Student: The target here is the divalent cation tolerance protein CutA from Nanopusillaceae, and the binder is a 113-residue nanobody.
Target sequence: MIVIYLSVKNGDGINISRRILERKYAISIDIKKVETLYLEKDNIKEEDRELLIIKTREELFDKIEELIKEIYKNNIIEMYSINVDDANKDFLDLLEKETSIKKIKNA
Starting nanobody sequence: QVQLQESGGGLVQPGGSLRLSCAASGTIISGHEMGWYRQAPGKERELVASILNPDSPLYAESVEGRFTISRDNVKNTLYLQMNSLKPEDTAMYYCRDFLTDSWGQGTQVTVSS

Backbone model:
């Protein structure tokens, strides 16, 4: 399994999370309000964002990215994943049961 | 250069109906993720409804079954049909285009007896 960290515009976290979950691309998503400082042309900028912490399978990273690009098309997005070394078995079983991995199961 | 202009707000009795409009200029909203947000005094702005395509609308639980989001591609306009209005629906309503990161200026909806 992986955990995806996805930074979205303030106020967008619920909409984007529901889009991901309705497609069964993830089992659960934490939404956290954060203050982000970043560089833009040698200036430090500051804005409020929402951080999505997405629990999913490696095979679904590209599908989530495609969805986010459809919604935000021309915006730079911060999206990356971290591999999970271990998780409890009941959670891993639920993740496999509730996520949509068609190509992997049939290939 | 992208502009979203809301209209159709007003004062209505509980159980009444209103239709909000969001006219877009400077972009074609067909195929965009579009949303309606609302903000009541002293509250944070919250998502009410969104639409990516005609068969994929999303609604906040508090409005599901009462509100309908739709889009007219000919008029380049987003709509929110609000039925069975409650005092809790009183707020400033904002149109959002997620793809262009644009907001309208808002239209006031007031539901009171």
What is this protein, and where does the nanobody sit?

Tutor: CutA belongs to a widespread family of small proteins, and this sequence may be one domain of it. The site combines one helix face (D12, I14, N15, R18, R19, E22, R23), a second short helical stretch (E70, I71, Y72), strand residue K33, and loop residues K9, G11, K73 and N75. It is a greasy patch ringed by charges, many of them positive. Binder residues are numbered straight along the chain. The structures and outcomes we discuss are all computed by a structural model: plausible, but not tested in any experiment.

Student: The first step pairs S56G in CDR2 with L99F in CDR3. What happens?

Tutor: The pair is predicted to bind much more weakly, so the starting design stays the best design so far. There, the binder's S56 hydrogen-bonds to target R19 through its backbone, while L99 shares a backbone-to-backbone hydrogen bond with I71 and rests against K73. With both mutations the model finds no settled placement. Perhaps phenylalanine is too bulky beside K73, but the pair doesn't separate the two effects.

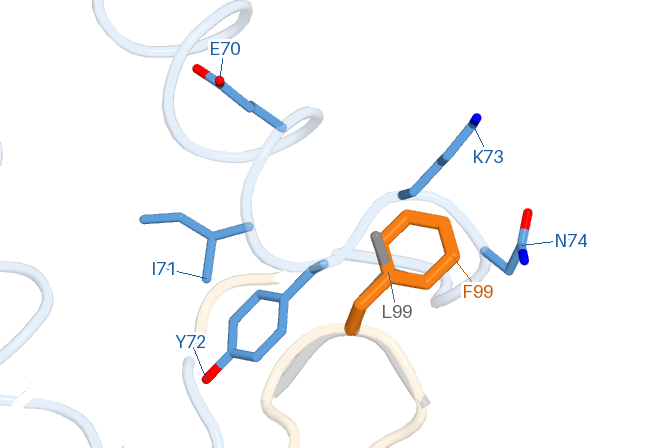
Close-up of L99F laid onto the earlier design's pose, near target I71, Y72 and K73; old side chain gray, new one orange, target blue. The close-ups each come from a single predicted structure, whose polar contacts are dashed; the text goes by what most predictions agree on, which may be fewer bonds.

Student: Next, S56F comes with F98T, in CDR2 and CDR3.

Tutor: It underperforms badly in silico, and neither mutation is kept. F98 lies against target D12, N15, I71 and Y72, and S56 again offers its backbone to R19. None of this survives in a dependable pose. A likely reason is that threonine is too small and polar to replace an aromatic ring on I71 and Y72, though S56F may also hurt.

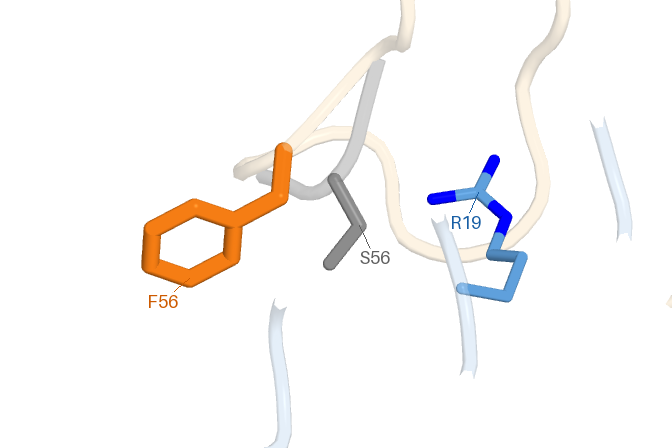
Close-up of S56F laid onto the earlier design's pose, with target R19.

Student: What about S50A in CDR2 together with D101L in CDR3?

Tutor: Harmful, by a large margin, according to the predictions; the best design so far is unchanged. S50 hydrogen-bonds to N15, and D101 forms a salt bridge with K9. Alanine cannot make that hydrogen bond and leucine carries no charge, so losing polar partners is a reasonable inference. Which loss matters more is unknown.

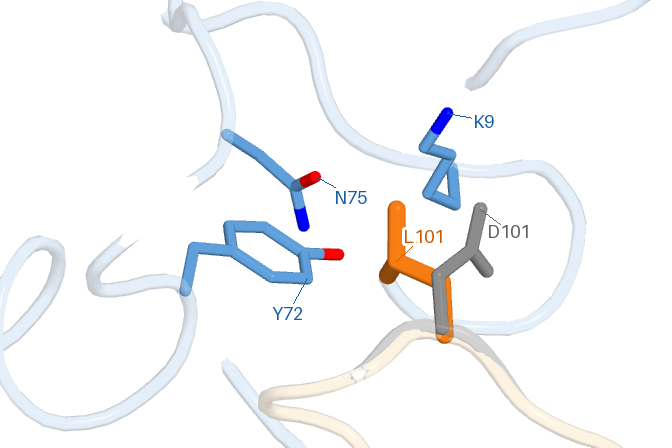
Close-up of D101L laid onto the earlier design's pose, near target K9, Y72 and N75.

Student: Then G31N in CDR1 is combined with F98L in CDR3.

Tutor: This design is predicted to bind more tightly, and both mutations carry forward. G31 has no steady contact, whereas N31 hydrogen-bonds to K73 through its backbone. L98 keeps D12, N15 and I71, adds I16 and gives up Y72. Elsewhere, L47 gains I14 and L58 gains E22, while Y37 loses its bond to D12 and D101 its salt bridge with K9. Leucine is probably greasy enough to hold the patch, but the gain belongs to the pair.

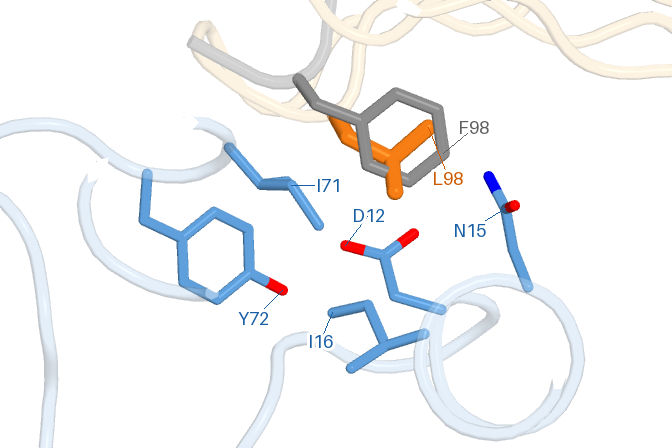
Close-up of F98L with target D12, N15, I16, I71 and Y72.

Student: Starting from that design, how does L52R in CDR2 with L98I fare?

Tutor: Much worse in the predictions, so L52 and L98 both stay. L52 packs against E70, and L98 covers D12, N15, I16 and I71; the variant has no trustworthy pose. Arginine's charge is opposite to E70's, and isoleucine is as greasy as leucine, so simple chemistry doesn't explain this failure.

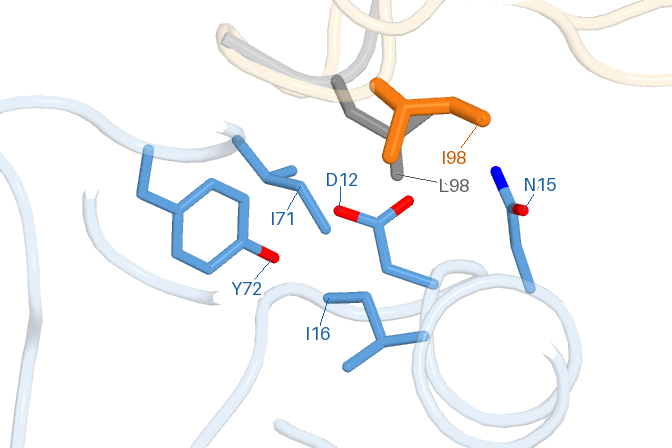
Close-up of L98I laid onto the earlier design's pose, around target I16 and I71.

Student: L52A and S56E, both in CDR2?

Tutor: Together they are predicted to be strongly harmful, and the best design so far stands. L52 touches E70, and S56 hydrogen-bonds to R19, partly through its backbone. An acid near R19 sounds favorable, yet the model loses the binding pose. Alanine's smaller greasy surface may contribute, but the contacts don't settle it.

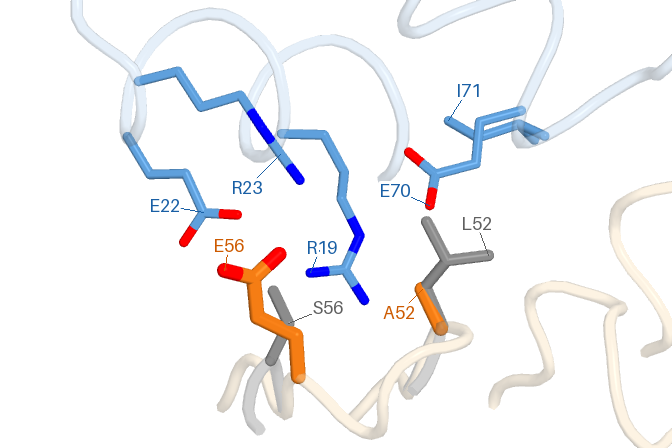
Close-up of S56E and L52A laid onto the earlier design's pose, near target R19 and E70.

Student: And S50T with L98E?

Tutor: Again a steep drop in silico, with nothing carried over. S50 bonds to N15, and L98 sits on I16 and I71 beside D12. The new glutamate probably suits neither the greasy isoleucines nor the negative D12. S50T is the milder change, but it isn't tested alone.

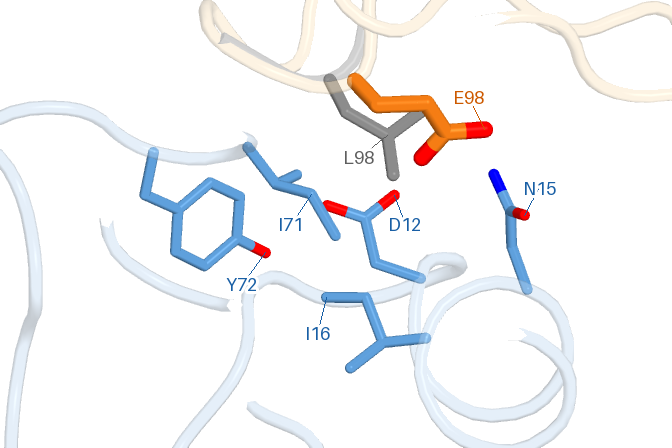
Close-up of L98E laid onto the earlier design's pose, with target D12, I16 and I71.

Student: Y59E in CDR2, plus L98F?

Tutor: This pair is predicted to bind far more weakly, so Y59 and L98 remain. Y59 holds R18 through its backbone. Since the starting design already carries F98, suspicion leans toward Y59E. That is only an inference, and an acid near R18 should not clash on charge, so the cause stays open.

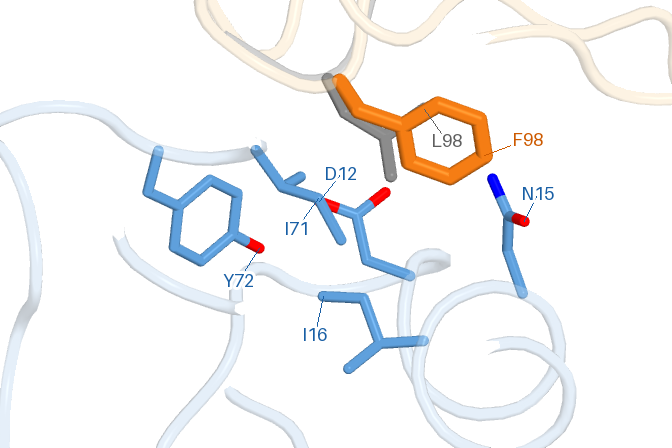
Close-up of L98F laid onto the earlier design's pose, near target D12, N15, I16, I71 and Y72.

Student: What if two neighbors in CDR2 change at once, L58N and Y59N?

Tutor: The result underperforms by a wide margin, and the best design so far holds. L58 packs along R18, R19 and E22, next to Y59's backbone bond to R18. Asparagine at 58 is polar and likely loses that greasy packing. The share owed to Y59N can't be told.

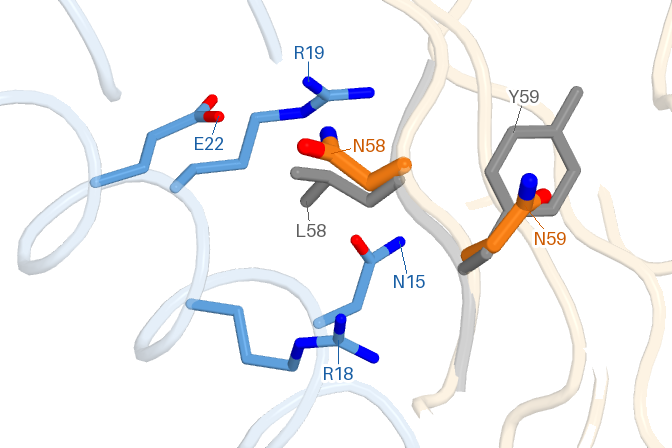
Close-up of L58N and Y59N laid onto the earlier design's pose, with target R18, R19 and E22.

Student: E33D in CDR1 with L52F looks gentler: acid for acid, greasy for greasy.

Tutor: Even so, it is predicted to be very harmful, and neither mutation is adopted. E33 forms a salt bridge with R19, bonds to N15 and leans on I71, while L52 meets E70. Aspartate keeps the charge but is shorter, so it may not reach as well; L52F could equally be at fault.

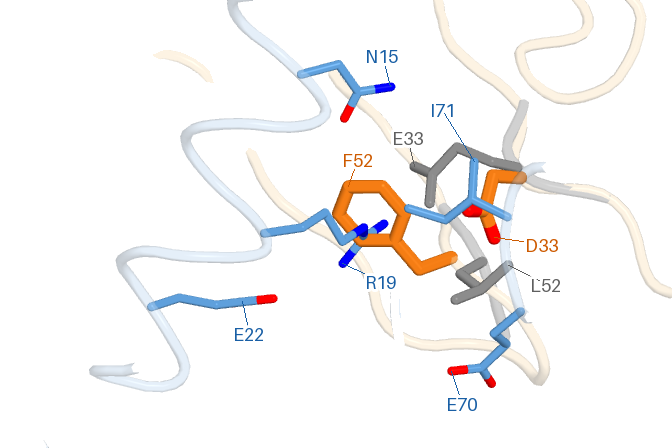
Close-up of E33D and L52F laid onto the earlier design's pose, near target N15, R19, E70 and I71.

Student: N31R and Y59R?

Tutor: They make the design far weaker in the predictions, so N31 and Y59 stay. Both residues use their backbones, N31 toward K73 and Y59 toward R18. Each new arginine puts a positive charge near a positive target residue, and repulsion is the plausible culprit.

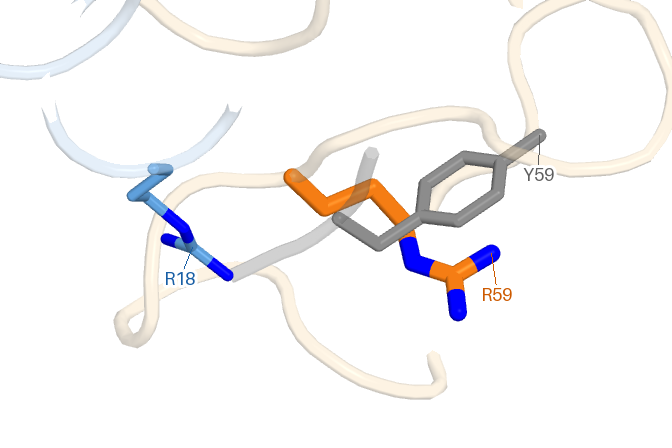
Close-up of Y59R with target R18.

Student: L52D alongside R96K in CDR3?

Tutor: Another large predicted loss, and the best design so far is untouched. L52 packs on E70, and R96 forms a salt bridge with D12. Lysine keeps its positive charge, but an aspartate facing E70 sets two negatives together, which may explain part of the damage.

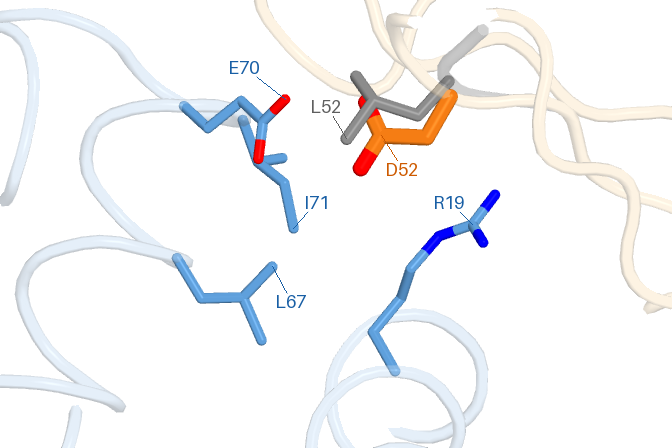
Close-up of L52D laid onto the earlier design's pose, with target R19, E70 and I71.

Student: Now N31G reverses an earlier change, together with L99A in CDR3.

Tutor: This one outperforms in silico, and G31 and A99 both carry forward. G31 keeps the backbone bond to K73. A99 still touches K73 but drops Y72 and the backbone bond to K9. Meanwhile L98 reaches Y72 and D101 regains its salt bridge with K9, whereas E33's bond to N15, L52's packing on E70 and L58's on E22 disappear. A smaller residue at 99 may let the loop settle better, though the pair shares the credit.

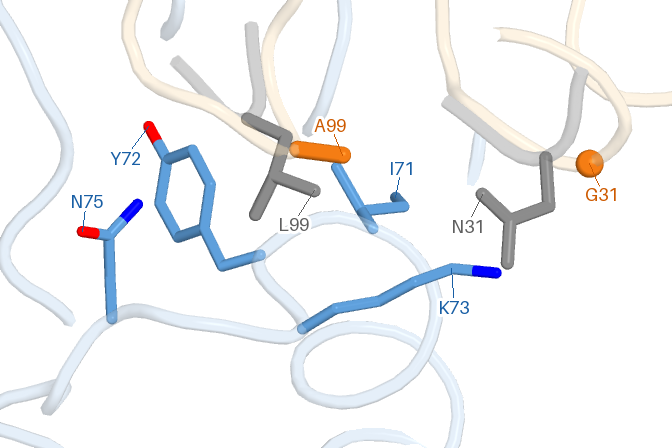
Close-up of L99A and N31G, near target I71, Y72 and K73.

Student: From there, L52I with L58E?

Tutor: Predicted to be much weaker, so both leucines stay. L52 now only grazes R19, R23 and E70, while L58 packs on R18 and R19. Glutamate has the right charge for those arginines, yet the pose is lost. Its poorer greasy packing is one possible reason.

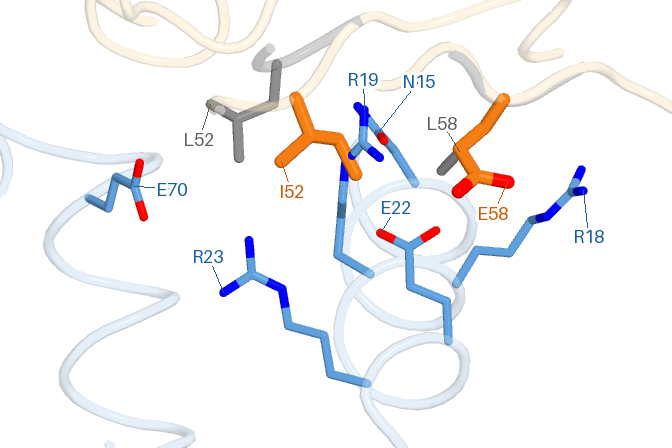
Close-up of L58E and L52I laid onto the earlier design's pose, near target R18, R19 and E70.

Student: Y59H and L98R?

Tutor: Also strongly harmful in the predictions, with neither accepted. Y59's backbone holds R18, and L98 covers D12, I16, I71 and Y72. Arginine could attract D12, but a charged side chain probably fits the greasy I16 and I71 poorly. Y59H remains a possible contributor.

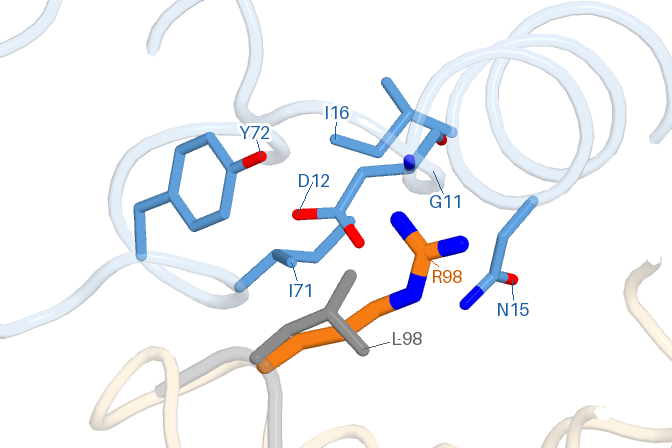
Close-up of L98R laid onto the earlier design's pose, with target D12, I16, I71 and Y72.

Student: And G31N with L98F, which brings back two residues seen before?

Tutor: The combination is predicted to bind more tightly, and it becomes the best design so far. N31 keeps the backbone bond to K73. F98 covers D12, N15, I71 and Y72, trading I16 for N15, and L52 packs on E70 again. E33 gives up its packing on N15 and R19. The aromatic ring may spread better over I71 and Y72, but N31 arrives with it.

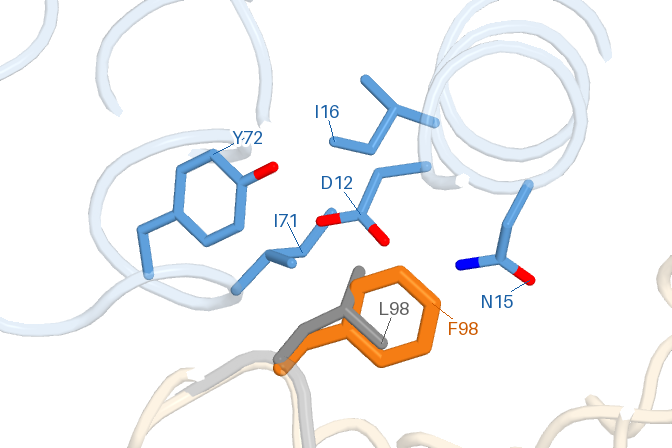
Close-up of L98F with target D12, N15, I16, I71 and Y72.

Student: So which design ends up best overall?

Tutor: The last one. It differs from the start by G31N and L99A, and is predicted to be far better than it.
Final nanobody sequence: QVQLQESGGGLVQPGGSLRLSCAASGTIISNHEMGWYRQAPGKERELVASILNPDSPLYAESVEGRFTISRDNVKNTLYLQMNSLKPEDTAMYYCRDFATDSWGQGTQVTVSS

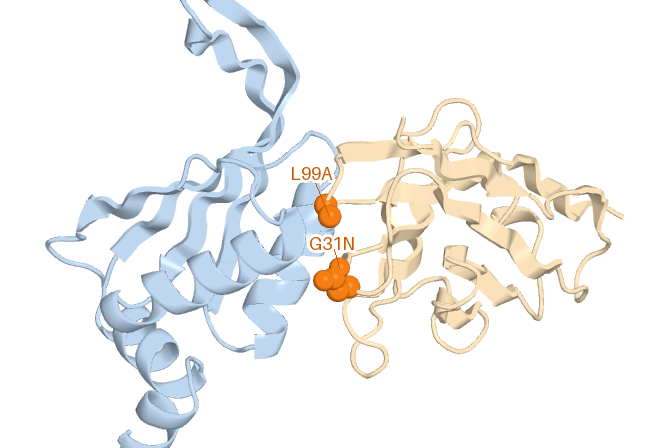
The whole final complex, target pale blue and nanobody pale orange, with the side chains that differ from the start as orange spheres.

Student: What does this target want from a binder?

Tutor: The predictions favor a greasy center with matched charges around it. Position 98 needs a large greasy side chain over I71: phenylalanine and leucine both appear in improved designs, while threonine, isoleucine, glutamate and arginine appear only in failed pairs. Leucine is the safe choice at 52 and 58, since every replacement tried there fails, always alongside another mutation.

Around that center, keep E33 for R19, E44 for K33, D101 for K9 and R96 for D12. E44 is never varied, so its role rests on contacts alone. S50 suits N15, and S56 and Y59 are best left alone, although their backbones make the steadiest contacts and no mutation there is isolated. At 99, small alanine does well and phenylalanine sits in a failed pair. At 31, glycine and asparagine both work, while arginine near K73 looks risky. Avoid putting like charges together, and don't assume that an opposite charge will rescue a lost greasy contact.